Mutating a minibinder against a bacterial cytochrome c domain-containing protein

Target sequence: MKTLLLSILLSTTIFANDYSEGYNVYKNKCSSCHAEKMSRDQVLKNMHTLKAPPMLEISNRLKQNVITLDDDDDIKRQLIIAFVKEYIDNPSLDYSMCSAVALEKFGVMPSQKGKLSDREKQAVSEWLYDSFEGIKFQ

Starting binder: MKASELLEKGQIKIKNPASAMYSFRVILQFLADQFPDNEKVVAVLEENGSPDFLNRFFEENPGSEDEQFEAFAEELAKALEEVEK

The predicted pose of the binder on its target:
Amino acid sequence: MKTLLLSILLSTTIFANDYSEGYNVYKNKCSSCHAEKMSRDQVLKNMHTLKAPPMLEISNRLKQNVITLDDDDDIKRQLIIAFVKEYIDNPSLDYSMCSAVALEKFGVMPSQKGKLSDREKQAVSEWLYDSFEGIKFQ
Amino acid sequence: MKASELLEKGQIKIKNPASAMYSFRVILQFLADQFPDNEKVVAVLEENGSPDFLNRFFEENPGSEDEQFEAFAEELAKALEEVEK
């Protein structure tokens, strides 16, 4: 009991980093619909039960579809974060990065406007970009 | 780096988004994220992101979505340069 409280306190002092906060936002606000990771074959086999694409697929598509003039990784990251924050509040079929098959199956994500604070949107958007670095959806 | 300069570097080609309106909102959010404490820049971003401004902009700037985004970025750059002098 007391050891668990100390572990919780130590965990919170380590959380100066946005990545850990972003995962908690994902778990609390997004995971009921979005699996964290799935292979392409697992998505295809489970399409009838899925509510939304896995976050790994979304992260990969964002990195594929957002192209900057100078190919600057820091600018690209910030643009993707801005896109995700805008999409959370104002999702649209026209702006979806999904494949045509995924859009036909899942449609447009419901708006989450008013459900996340600005801090929560920032944290989960950073997590979505950073946590799948070097991991391909395949 | 000034917001007007960062706008130039942040001009994007989003494969498959298709909509100039969404590109406007993304670039405005991007700049707001980089300059949260610059009251002059934030005021320009809020004015150019208002529903009334964006609706008038589309009506006054017909064309392809790429042409509309280029016109928007040019007008936004001018407004930012004016407050950054």

All structures and binding changes here are computational predictions, not measurements.

Problem. What do Ala18→Leu and Arg25→Trp do to the starting binder?

Solution. Predicted affinity decreases sharply, and no reliable complex emerges. Loop residue Ala18 only grazes target Asp94, while Arg25, in helix 2, forms a salt bridge with target Glu86. Tryptophan cannot keep that charge pairing, though either mutation could be responsible.

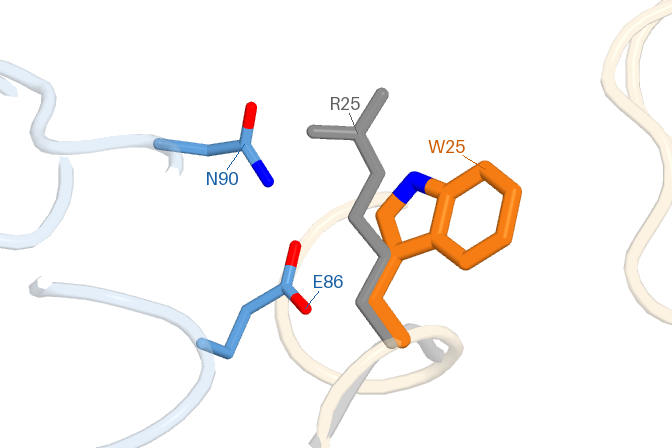
Arg25→Trp near target Glu86 and Asn90, with the old side chain gray, the new one orange and target residues blue. Throughout, dashed lines are the polar contacts of just the one model drawn; the text counts only contacts that most of the models share.

Problem. How does the starting binder respond to Gln11→Arg and Ile12→His?

Solution. Predicted affinity increases, and this design becomes the parent. Loop residue Gln11 skims target Leu69, whereas the longer arginine rests against it. Strand residue His12 keeps isoleucine's contact with target Leu79. The added packing may outweigh two losses: binder Lys9's salt bridge to target Asp70 and binder Tyr22's hydrogen bond to the target Asn90 backbone.

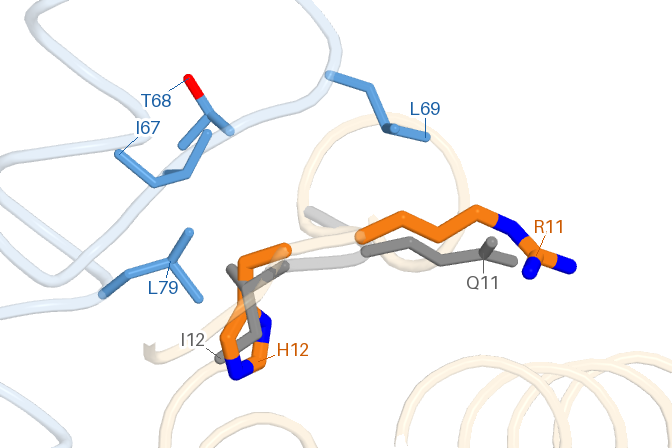
Gln11→Arg and Ile12→His beside target Ile67, Thr68, Leu69 and Leu79.

Problem. What follows from Ile27→Val and Phe30→Ile in helix 2?

Solution. Predicted affinity falls steeply, with no dependable binding arrangement. Ile27 hardly reaches target Leu79, but Phe30 lies against target Ile75, Gln78 and Leu79. A shorter, branched side chain may cover this largely hydrophobic patch poorly.

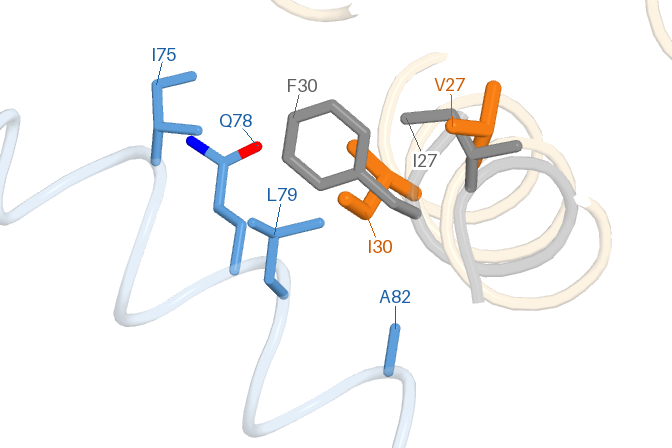
Phe30→Ile and Ile27→Val near target Ile75, Gln78, Leu79 and Ala82.

Problem. How does the parent fare with Ser19→Tyr and Phe30→Ser?

Solution. There is a large decrease in predicted affinity, and the binder's placement is uncertain. Loop residue Ser19 only brushes target Asp94, so the likelier cause is exchanging Phe30's ring for a small polar group.

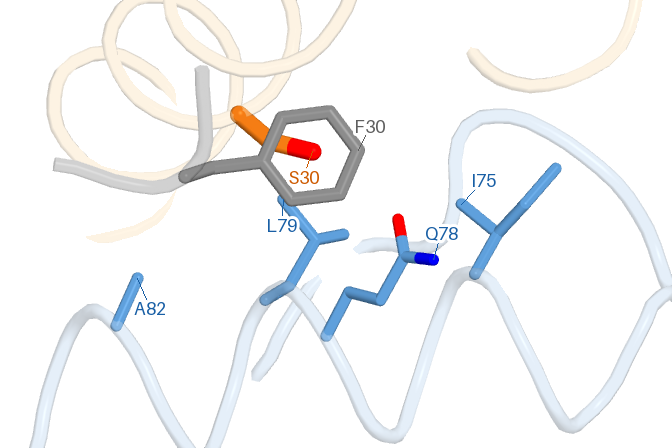
Phe30→Ser facing target Ile75, Gln78, Leu79 and Ala82.

Problem. What happens with Lys13→Pro and Gln34→Glu?

Solution. Predicted affinity decreases. Lys13, in the binder's strand, makes a backbone hydrogen bond with target Ile67 that disappears with proline, which has no amide hydrogen to donate. Binder His12 shifts from target Leu79 to Leu69, which binder Arg11 leaves. Glu34, in helix 2, sits closer against target Gln78, apparently without compensating.

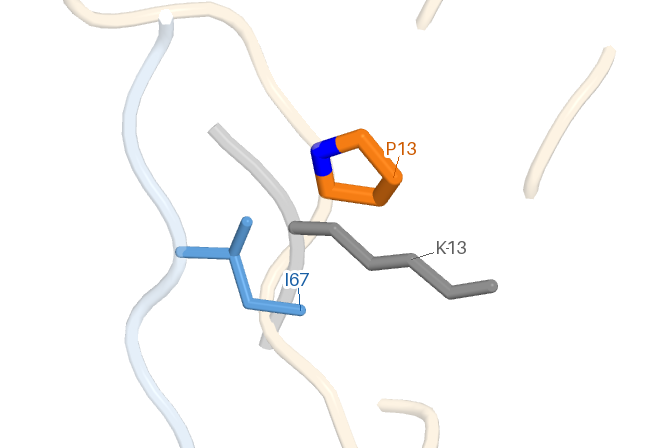
Lys13→Pro next to target Ile67.

Problem. What is the effect of Lys9→Thr and Gln34→Arg?

Solution. Predicted affinity drops greatly. Thr9, in helix 1, retains contact with target Ile75, and Arg34 gains a salt bridge to target Asp74 and a hydrogen bond to Gln78. However, the binder shifts, losing the backbone bond to target Ile67 and the packing of its Arg11 and His12. Those losses probably outweigh the new polar contacts.

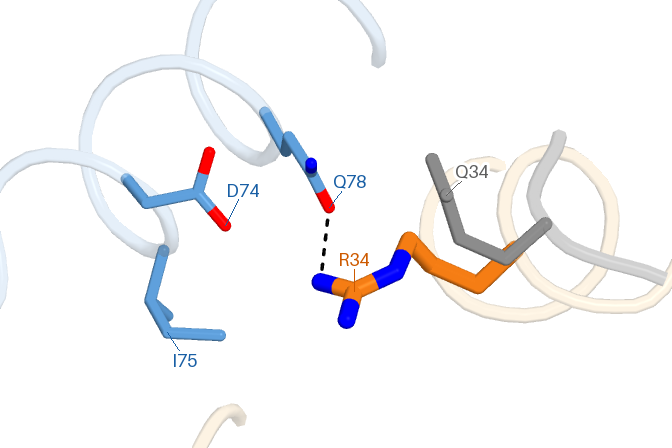
Gln34→Arg near target Asp74, Ile75 and Gln78.

Problem. How do Gly10→Ser and Pro17→Gly affect the parent?

Solution. Predicted affinity decreases substantially. Position 10, in helix 1, still just touches target Ile75 and Leu79. Pro17's ring rests on target Tyr95; glycine loses this contact and may loosen the loop. Binder Arg11 also leaves target Leu69, and binder Phe30 leaves target Ile75.

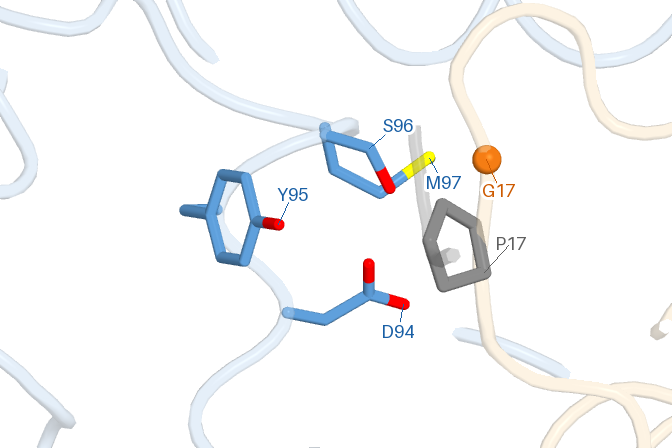
Pro17→Gly beside target Asp94, Tyr95, Ser96 and Met97.

Problem. What comes of Gly10→Met and Lys13→Ile?

Solution. Predicted affinity plunges, leaving no trustworthy complex. Gly10 lies near target Ile75 and Leu79, where methionine may lack room. Isoleucine could in principle keep Lys13's backbone bond, so crowding is a plausible but unproven cause.

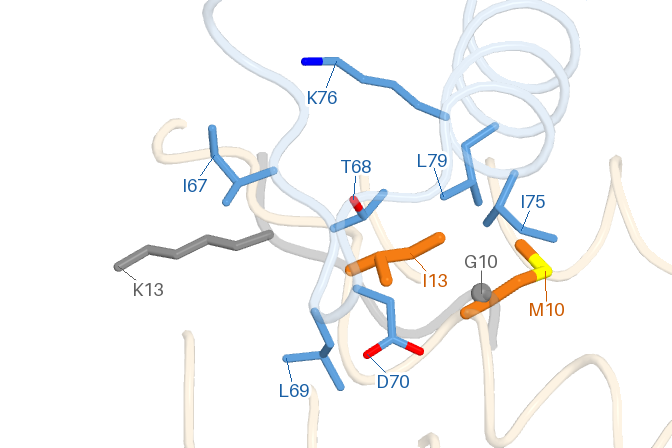
Lys13→Ile and Gly10→Met, overlaid on the parent's pose, near target Ile67, Leu69, Ile75 and Leu79.

Problem. What do Glu8→Ile and Arg25→His change?

Solution. Predicted affinity goes down. Position 8, in helix 1, loses a marginal contact with target Leu69. In this parent, Arg25 lies against target Glu86 and hydrogen-bonds to Tyr95. Histidine keeps only the first contact, perhaps because it is shorter.

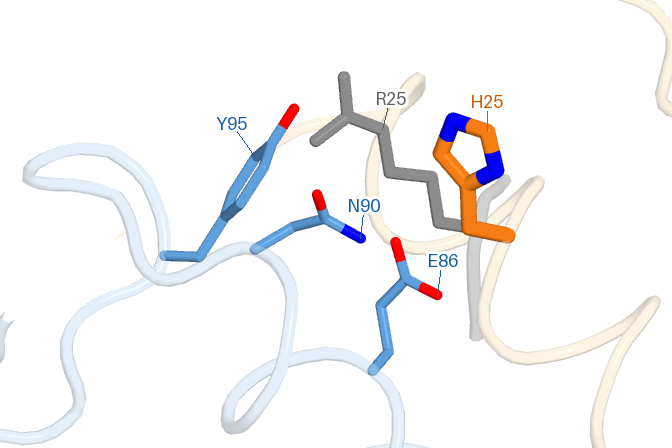
Arg25→His near target Glu86, Asn90 and Tyr95.

Problem. How does the design with Arg25→Asn and Gln29→Lys compare?

Solution. Its predicted affinity decreases. Asn25 hydrogen-bonds to target Glu86 but gives up Tyr95. Lys29, a helical turn away, keeps glutamine's contacts with target Ala82 and Lys85 and adds a salt bridge to Glu86. Relocating the positive charge seems not to replace arginine.

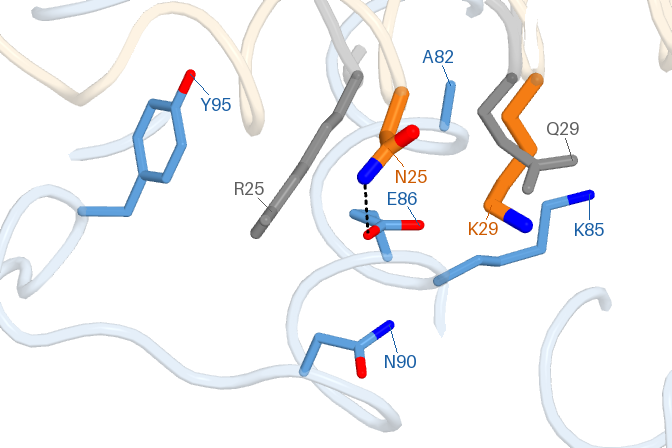
Gln29→Lys and Arg25→Asn near target Ala82, Lys85, Glu86 and Tyr95.

Problem. What results from Arg25→Ile and Phe30→Met?

Solution. Predicted affinity decreases heavily. Ile25 touches target Glu86 but cannot hydrogen-bond to Tyr95. Met30 keeps target Gln78 and Leu79 but loses Ile75, suggesting that a flexible chain covers less than the ring. New contacts with target Thr68 and Gln78, from binder His12 and Gln34, do not rescue the design.

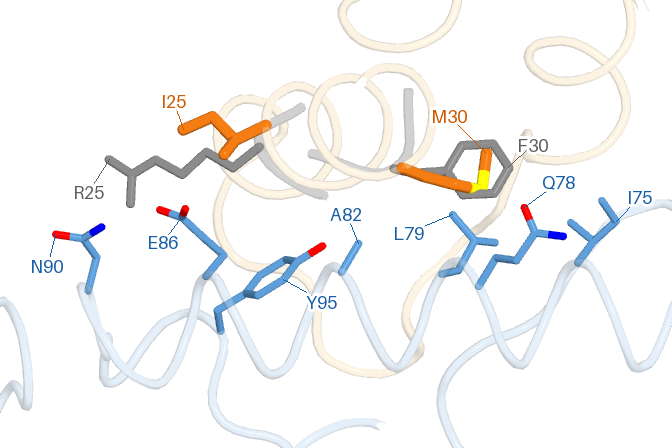
Phe30→Met and Arg25→Ile near target Ile75, Gln78, Leu79, Glu86 and Tyr95.

Problem. How does the parent take Tyr22→Leu and Phe30→Asp?

Solution. Predicted affinity falls far, and no convincing pose remains. Tyr22, in helix 2, nestles among target Phe83, Glu86, Tyr87 and Tyr95 and hydrogen-bonds to the Tyr87 backbone. Leucine lacks its ring and hydroxyl, while Asp30 would bring charge to a hydrophobic patch. Either could be costly.

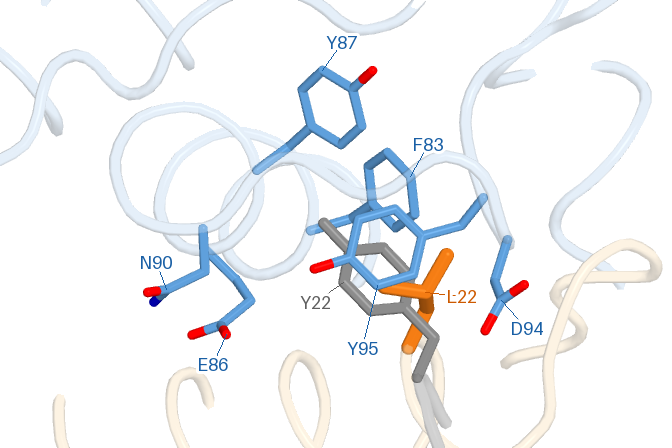
Tyr22→Leu, overlaid on the parent's pose, near target Phe83, Glu86, Tyr87 and Tyr95.

Problem. What about His12→Ile and Tyr22→Ile?

Solution. Predicted affinity decreases severely. The restored Ile12 misses target Leu79 and only grazes Val66 and Ile67. Ile22 meets target Asp94 instead of the aromatic cluster, and leaving that cluster unoccupied may explain much of the loss.

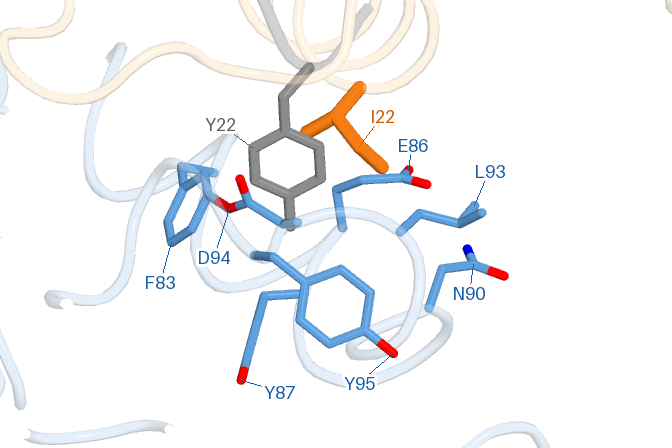
Tyr22→Ile near target Phe83, Tyr87, Asp94 and Tyr95.

Problem. What do Ile14→Phe and Tyr22→Gly do?

Solution. Predicted affinity increases, making this the new parent. Gly22 scarcely touches target Tyr95, but strand residue 14 extends its contact from target Phe83 to Val66, Tyr95 and Met97 as well. Phenylalanine seems to serve the aromatic cluster from another direction, with glycine perhaps making room. Neither mutation is tested alone.

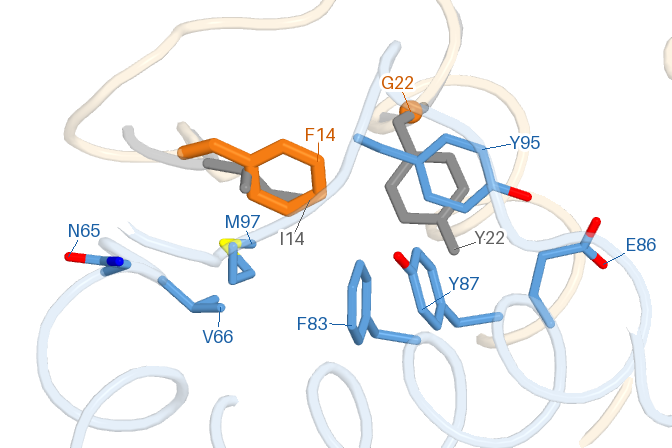
Ile14→Phe and Tyr22→Gly among target Val66, Phe83, Tyr95 and Met97.

Problem. How do Gly10→Ala and Arg25→Lys affect this parent?

Solution. Predicted affinity declines. Arg25 now forms a salt bridge with target Glu86, which lysine loses despite its charge. Ala10 still only skims target Ile75 and Leu79, but binder Phe30 loses target Ile75, possibly because the added methyl nudges the helices.

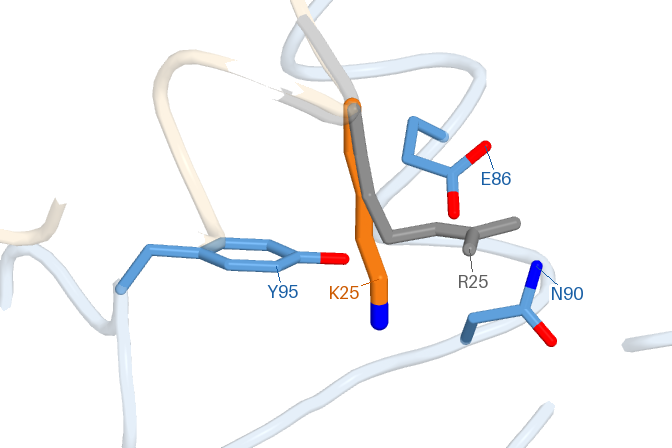
Arg25→Lys near target Glu86, Asn90 and Tyr95.

Problem. What follows from Leu7→Ala and Asp33→Asn?

Solution. Predicted affinity is essentially unchanged, so the parent stays. Position 7, in helix 1, makes no lasting target contact either way. In helix 2, Asn33 replaces a salt bridge to target Lys85 with a hydrogen bond and packing, and binder Gln34 gains a hydrogen bond to target Gln78. The charge at 33 appears dispensable.

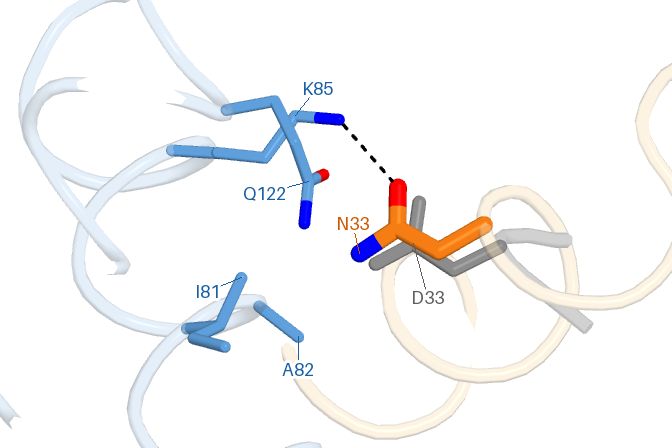
Asp33→Asn near target Ala82 and Lys85.

The best design carries Gln11→Arg, Ile12→His, Ile14→Phe and Tyr22→Gly. Its interface is confidently modelled, and its predicted affinity is far above the starting binder's.

Final sequence: MKASELLEKGRHKFKNPASAMGSFRVILQFLADQFPDNEKVVAVLEENGSPDFLNRFFEENPGSEDEQFEAFAEELAKALEEVEK

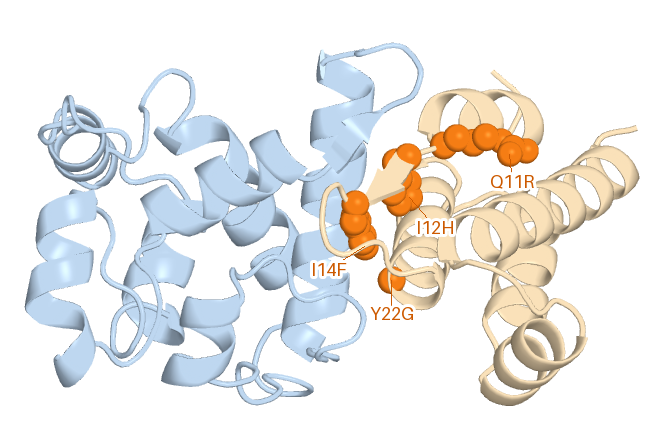
The final complex, with the target pale blue, the binder pale orange and mutated side chains as orange spheres.

Although every mutation comes paired with another, the predictions favor a consistent pattern. Binder Phe30 covers target Ile75, Gln78 and Leu79, supported by binder Lys9 and His12. Another aromatic ring meets target Phe83 and Tyr95, best supplied by Phe14 alongside Gly22, with binder Val26 also on Phe83. The backbones of binder residues 13 and 15 pair with target Ile67 and Asn65. Arginine at binder position 25 suits target Glu86, and either aspartate or asparagine at 33 suits target Lys85.

The predictions disfavor replacing binder Phe30 or Arg25, enlarging Gly10, putting proline at 13 or glycine at 17, and removing Tyr22 without another ring in its place. They also disfavor a new salt bridge that comes at the expense of strand pairing.